# Mutating a minibinder against ribosomal protein uS17

The target was small ribosomal subunit protein uS17 from Mycoplasma pneumoniae.

Target sequence: MKRNQRKVLIGIVKSTKNAKTATVQVESRFKHPLYHKSVVRHKKYQAHNEGEVLAKDGDKVQIVETRPLSATKRFRIAKIIERAK

Starting minibinder: GEIYKILLEYGRVYEMSERKADRVISRLRKVDNVEIKQDKEKPNIFVIFAYDVDDDEEARVNARIRRIIEEVLQ

Structure prediction before any mutation:
């Protein structure tokens, strides 16, 4: 059985400085084998941000892995879950 | 003195004196995108990791963390 699943992540838009691109901060967890507690950290991804409804700084969004759109852009905004206030 | 443990990502561990741990932590607080968490239950344990970076930046930050620790332990 093979699995070619696209990653789906939820994060907060940190920057929309570049046209058609959002930088999205995603919570990540890792566990140190000698510590046995989960450690929370954040990662950043670049996501394509184009269409009828554009994500803005602070929005909570769902991003979906896509074929590479540029050297560093591997995701796109799939939906805006919650607008910033 | 008590032995301090600095735990890094991917199972890496450094043990050192309190004095050396203080020097490591003092230097790492000056480095961007490094998070330092002290365990609340075992205050001689620190977990240190790259924070708020992409995968390429993470590798560079992790290498810098290791270099600083090894320089203090030298």
């Amino acid at each position: 059985m093979k699995r070619n699943q696209r990653k789906v992540l939820i994060g907060i838009v940190k920057s929309t400085k570049n046209a058609k691109t959002a930088t999205v901060q995603v919570e990540s967890r890792f566990k140190h084998p000698l510590y046995h507690k989960s450690v929370v950290r954040h990662k950043k991804y670049q996501a394509h941000n184009e269409g009828e409804v554009l994500a803005k700084d602070g929005d909570k969004v769902q991003i979906v892995e896509t074929r590479p759109l540029s050297a560093t852009k591997r995701f796109r905004i799939a939906k805006i879950i919650e607008r910033a206030k | 003195g008590e032995i301090y443990k600095i735990l890094l990502e991917y199972g890496r561990v450094y043990e050192m004196s309190e004095r050396k741990a203080d020097r490591v932590i003092s230097r790492l607080r000056k480095v961007d995108n490094v998070e330092i968490k002290q365990d609340k239950e075992k205050p001689n344990i620190f977990v240190i990791f790259a924070y708020d970076v992409d995968d390429d930046e993470e590798a560079r930050v992790n290498a810098r963390i290791r270099r600083i620790i090894e320089e203090v332990l030298q």

All structures and binding effects described here were computed, and none was measured.

1. The first mutant combined G11M and V47W, in the binder's second and fourth strands. The starting design had no reliable placement on the target, so neither original residue had contacts to assign. Following these mutations, the complex was predicted to be less stable. The mutant also lacked a dependable pose, leaving no contacts to explain the decline, and the starting design remained the parent sequence.

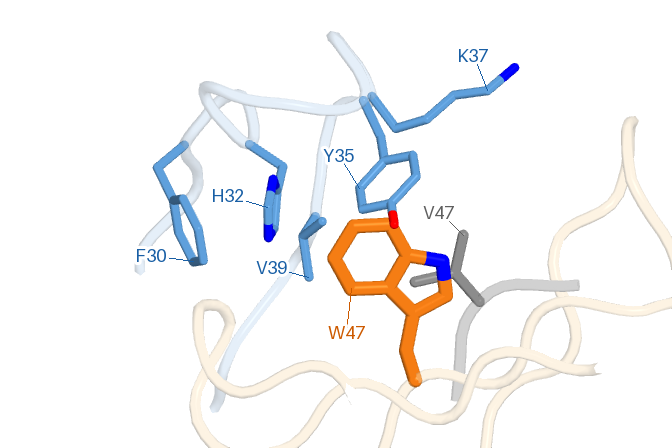
V47W near target Phe30, His32, Tyr35 and Val39, with the old side chain in gray, the new one in orange and target residues in blue. In every panel, a dashed line is a polar contact in that particular model; a bond that most other predictions lack is treated as absent in the text.

2. F49W enlarged an aromatic residue in the binder's fourth strand, while E58Y replaced an acid in its second helix. Neither old residue had identifiable partners. Against the target, this variant was predicted to perform worse than the parent sequence. Its placement stayed uncertain, as did the cause, and both mutations were dropped.

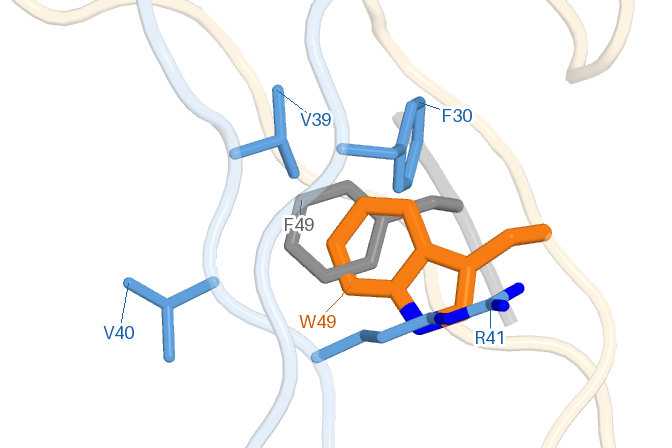
F49W beside target Phe30, Val39, Val40 and Arg41.

3. Next came Y10S in a binder loop, R19K in the first helix and A59E in the second, again at positions with no assignable contacts. The predicted annotation for the trio was affinity-enhancing. The binder now adopted a credible pose, yet none of the new residues touched the target consistently. The benefit may have been indirect, perhaps through loop shape or surface charge. All three were carried forward.

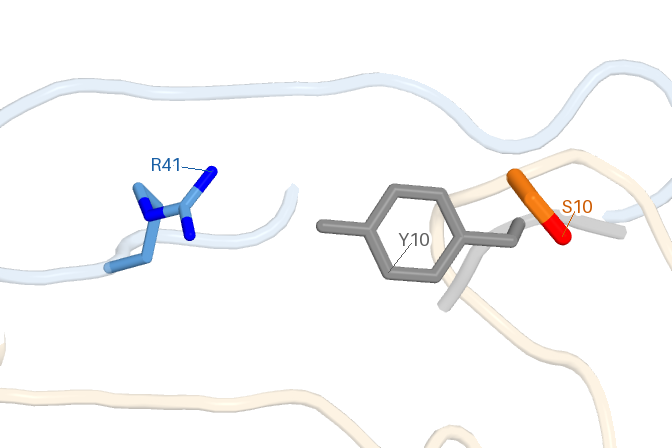
Y10S with target Arg41.

4. V47L lengthened a binder strand residue that rested against target Phe30 and Tyr35. D54L replaced a loop aspartate whose backbone hydrogen-bonded to that of target Lys44. With this pair, the modelled complex was slightly more stable. Leu47 additionally reached target His32 and Val39, while Leu54 traded the hydrogen bond for packing against Lys44. Extra nonpolar contact may have narrowly outweighed losses elsewhere, including the salt bridge from binder Asp39 to target Lys37. This mutant became the parent sequence.

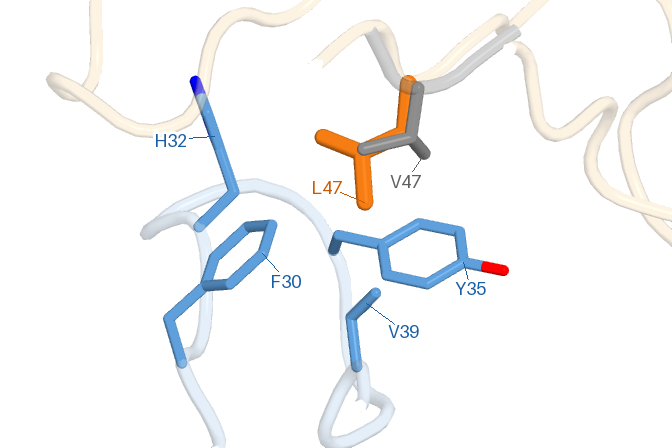
V47L among target Phe30, His32, Tyr35 and Val39.

5. E15L changed a second-strand residue with no lasting target contact, and L47V shortened the leucine lying against target Phe30, His32, Tyr35 and Val39. The variant was predicted to perform on par with the parent sequence. Leu15 found no steady partner, and Val47 kept only Phe30 and Tyr35. Binder Leu7 and Val13 picked up packing on target Tyr35 and Leu34, respectively, which may have compensated. Neither mutation was kept.

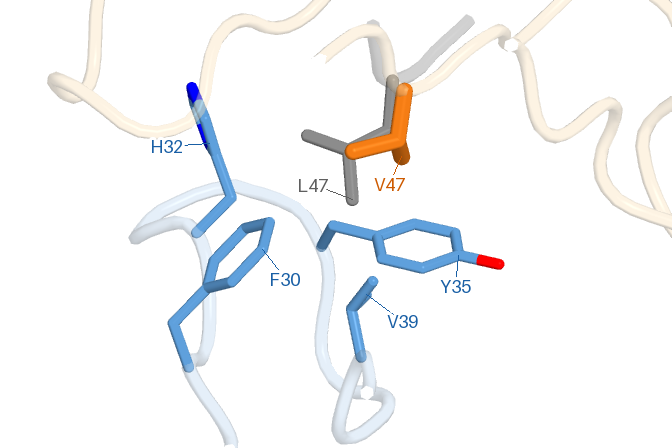
L47V with target Phe30, His32, Tyr35 and Val39.

6. R12F replaced a second-strand arginine that only grazed target His32, and L47W put tryptophan where leucine met the target patch around Phe30 and Tyr35. The pair was computed to be strongly affinity-reducing, and the binder could no longer be placed reliably. Both mutants containing Trp47 had now fared worse, suggesting that its double ring was too bulky for this spot, although each carried another mutation. The parent sequence stood.

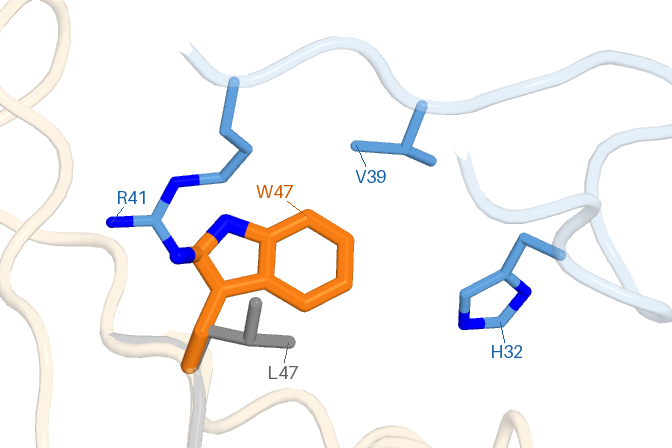
L47W near target His32, Val39 and Arg41, with the old binder laid onto the new pose.

7. G11L added a side chain to binder Gly11, whose backbone hydrogen-bonded to target His32. E58Y removed the helix glutamate that formed salt bridges with target Arg41 and Lys43. After these mutations, the predicted complex was far less stable and had no dependable pose. Leucine may have crowded a close backbone approach, and tyrosine could not supply the negative charge suited to those basic residues. Either could explain the loss, and both were discarded.

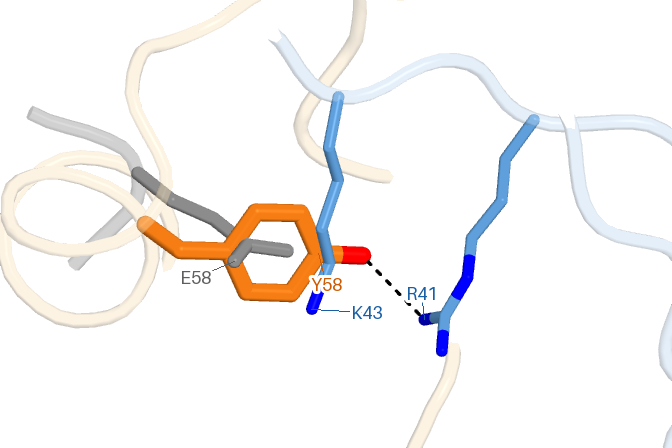
E58Y beside target Arg41 and Lys43.

8. This mutant combined R12Q, L47I and D55Y. Binder Arg12 had brushed target His32, and Leu47 had covered the Phe30 patch. Asp55, in the second helix, had packed against target Lys43 and Tyr45, with a salt bridge to Lys43 and a backbone hydrogen bond to Lys44. The variant was predicted to perform worse than the parent sequence. Gln12 gained a backbone hydrogen bond to His32, but Ile47 lost touch with His32. Tyr55 kept its backbone bond and reached target Lys73 and Phe75 while giving up Lys43. The new contacts apparently did not repay the lost ones, so nothing was retained.

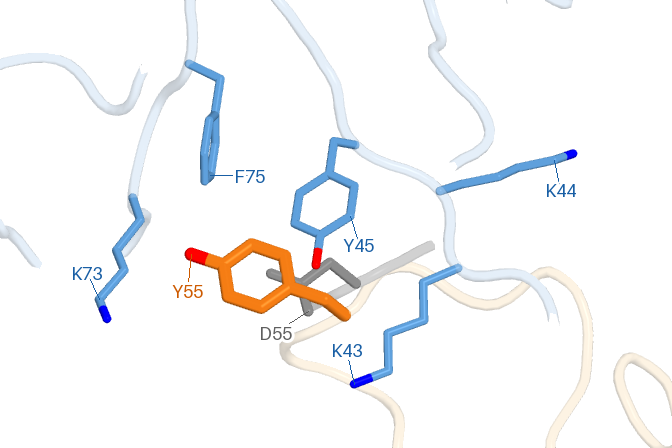
D55Y among target Lys43, Lys44, Tyr45, Lys73 and Phe75.

9. L8N and V53E made two nonpolar binder residues polar. Both had hydrogen-bonded through their backbones, Leu8 in the first strand to target His32 and Val53 in a loop to target Lys44. The prediction marked the pair as strongly affinity-reducing, and no trustworthy pose remained. Backbone bonds depend on local shape, so the original side chains may have mattered by holding the binder's fold in place. The parent sequence was unchanged.

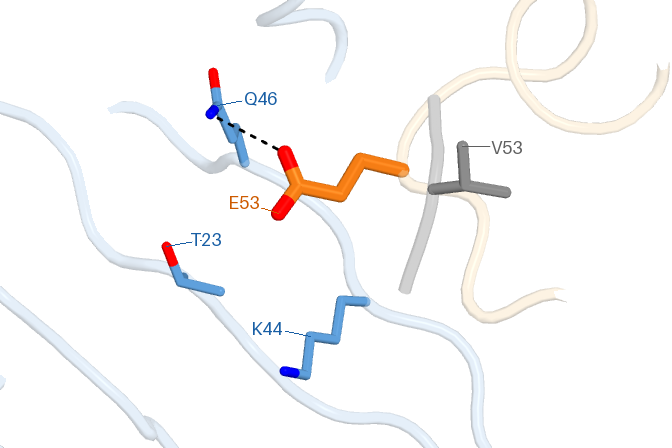
V53E near target Thr23, Lys44 and Gln46, with the old binder superimposed on the new pose.

10. E2P and K42E altered binder loop residues without steady target partners, while L54D restored aspartate where leucine leaned on target Lys44. Following these mutations, the modelled complex was about equally stable. Pro2 and Glu42 made no lasting contact. Asp54 recovered its backbone bond to Lys44 and touched target Tyr45, while binder Leu47 slipped off target Phe30. Gains and losses seemed to balance, and the mutations were not adopted.

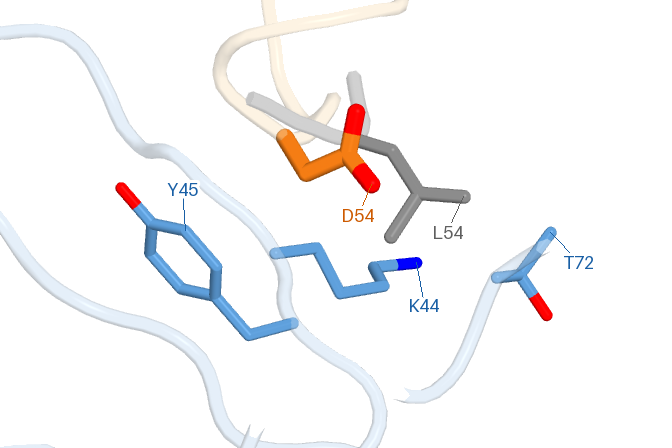
L54D near target Lys44, Tyr45 and Thr72, with the old binder overlaid on the new pose.

11. V13P and F49P put prolines into two binder strands. Val13 had lightly touched target His32 and Leu34, and Phe49 had lain against target Phe30, Val39 and Arg41. In the prediction, this variant performed about as well as the parent sequence. Pro13 packed against Leu34, whereas Pro49 had no consistent partner. Proline usually disrupts strands, and the contacts did not fully explain the tolerance, though new ones from binder Leu7 and Asp39 to target Tyr35 may have helped. Neither proline was kept.

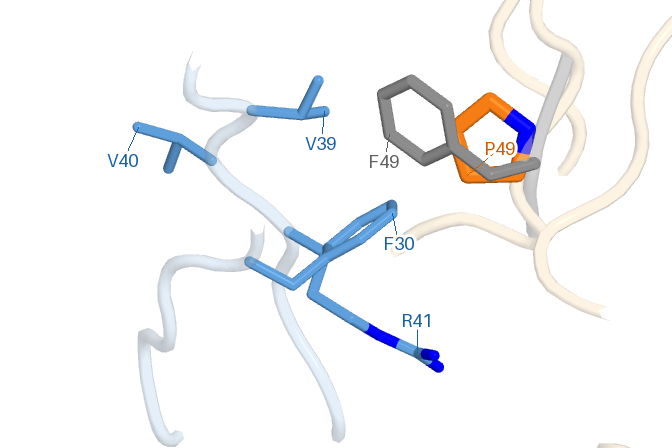
F49P with target Phe30, Val39, Val40 and Arg41.

12. Y51E replaced a binder loop tyrosine that scarcely reached target His42. D55I removed the aspartate that paired with target Lys43 and also contacted Lys44 and Tyr45. The computed annotation was strongly affinity-enhancing. Glu51 packed against target Arg41 and His42 and formed hydrogen bonds with His42, including to its backbone. Ile55 preserved the old packing and backbone bond without the salt bridge, and the backbone of binder Ala50 gained a hydrogen bond to Arg41. A closer fit along this basic target strand probably outweighed the loss of salt bridges to Lys43. Both mutations entered the parent sequence.

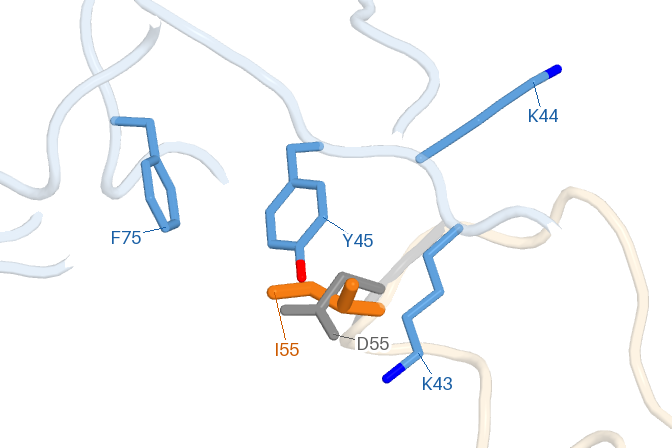
D55I among target Lys43, Lys44, Tyr45 and Phe75.

13. L8Y and V13F introduced aromatic rings at binder Leu8, now only skimming target His32, and Val13, which sat against target Leu34. With these mutations, the complex was predicted to be less stable. Neither ring found a new partner. Binder Gly11 lost its hydrogen bond to His32, and Glu9 lost its hold on target Phe30 and Arg41. The added bulk may have displaced this stretch of the binder, at a cost that new salt bridges elsewhere did not cover. Both mutations were dropped.

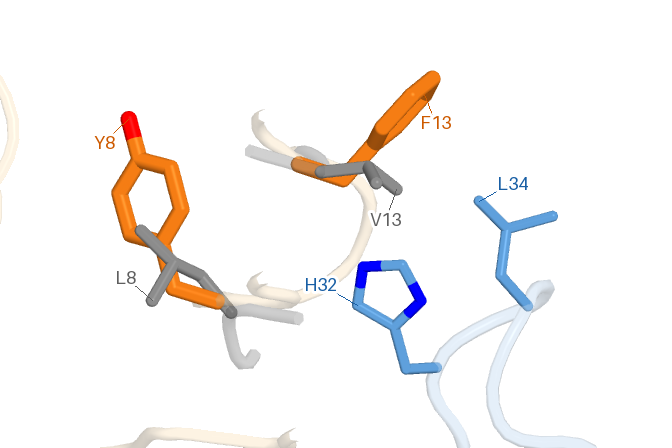
V13F and L8Y beside target His32 and Leu34.

14. V13I enlarged the binder valine touching target Leu34, and I55D restored aspartate where isoleucine packed against target Lys43 and Tyr45. The variant was predicted to perform on par with the parent sequence. Ile13 reached target His32 as well as Leu34. Binder Asp55 and Glu58 regained salt bridges to Lys43, while Asp52 lost its bridge to target Lys44. Ile55 thus seemed dispensable, hinting that Glu51 mattered more in mutant 12, although the accompanying V13I prevented a clean separation. The parent sequence was retained.

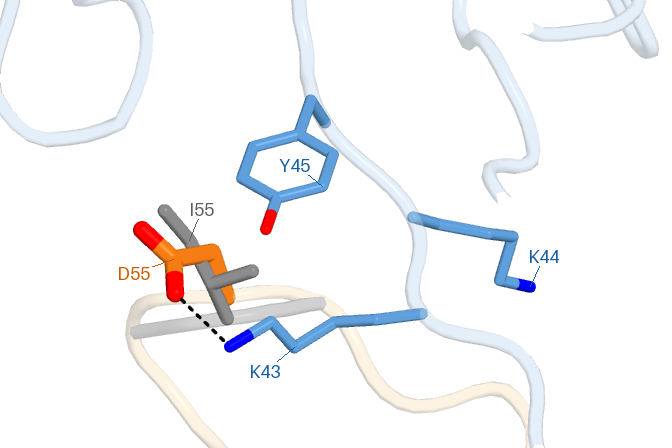
I55D with target Lys43, Lys44 and Tyr45.

The best design overall was mutant 12, carrying Y10S, R19K, V47L, Y51E, D54L, D55I and A59E. It had a confidently modelled interface and was predicted to bind far better than the starting design.

Final sequence: GEIYKILLESGRVYEMSEKKADRVISRLRKVDNVEIKQDKEKPNIFLIFAEDVLIDEEERVNARIRRIIEEVLQ

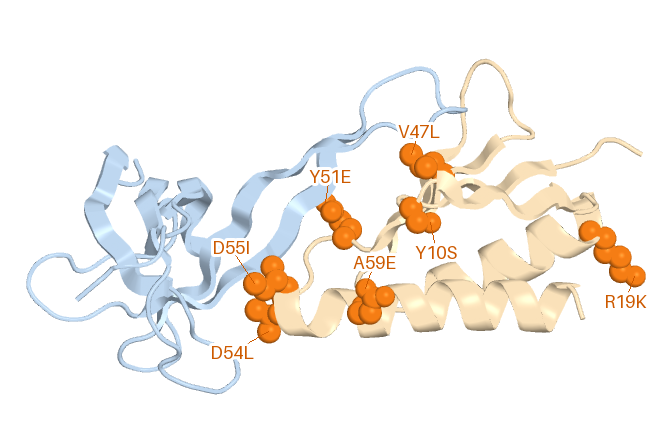
The final complex, with the target in pale blue, the binder in pale orange and side chains that differ from the start as orange spheres.

The predictions favored a binder that served two target surfaces. The largely nonpolar patch of target Phe30, His32, Leu34, Tyr35 and Val39 suited modest aliphatic side chains: binder Leu7, Val13 and leucine or valine at position 47. Binder Phe49 added packing but appeared replaceable, while Gly11 offered its backbone to His32.

Along the basic strand from target Arg41 to Gln46, the predictions favored acidic side chains combined with backbone hydrogen bonds. Binder Glu51 engaged His42, Glu9 and Glu58 paired with Arg41, and Asp52 paired with Lys44. Binder positions 50, 52, 53 and 55 supplied backbone bonds, and positions 54 and 55 accepted aspartate as well as leucine and isoleucine, respectively.

The predictions disfavored mutants with tryptophan at binder position 47 or 49, tyrosine at 55 or 58, a large residue at 11, aromatic rings at both 8 and 13, or polar residues at both 8 and 53. Each of these mutations came with others, so the warnings apply most firmly to the combinations tried.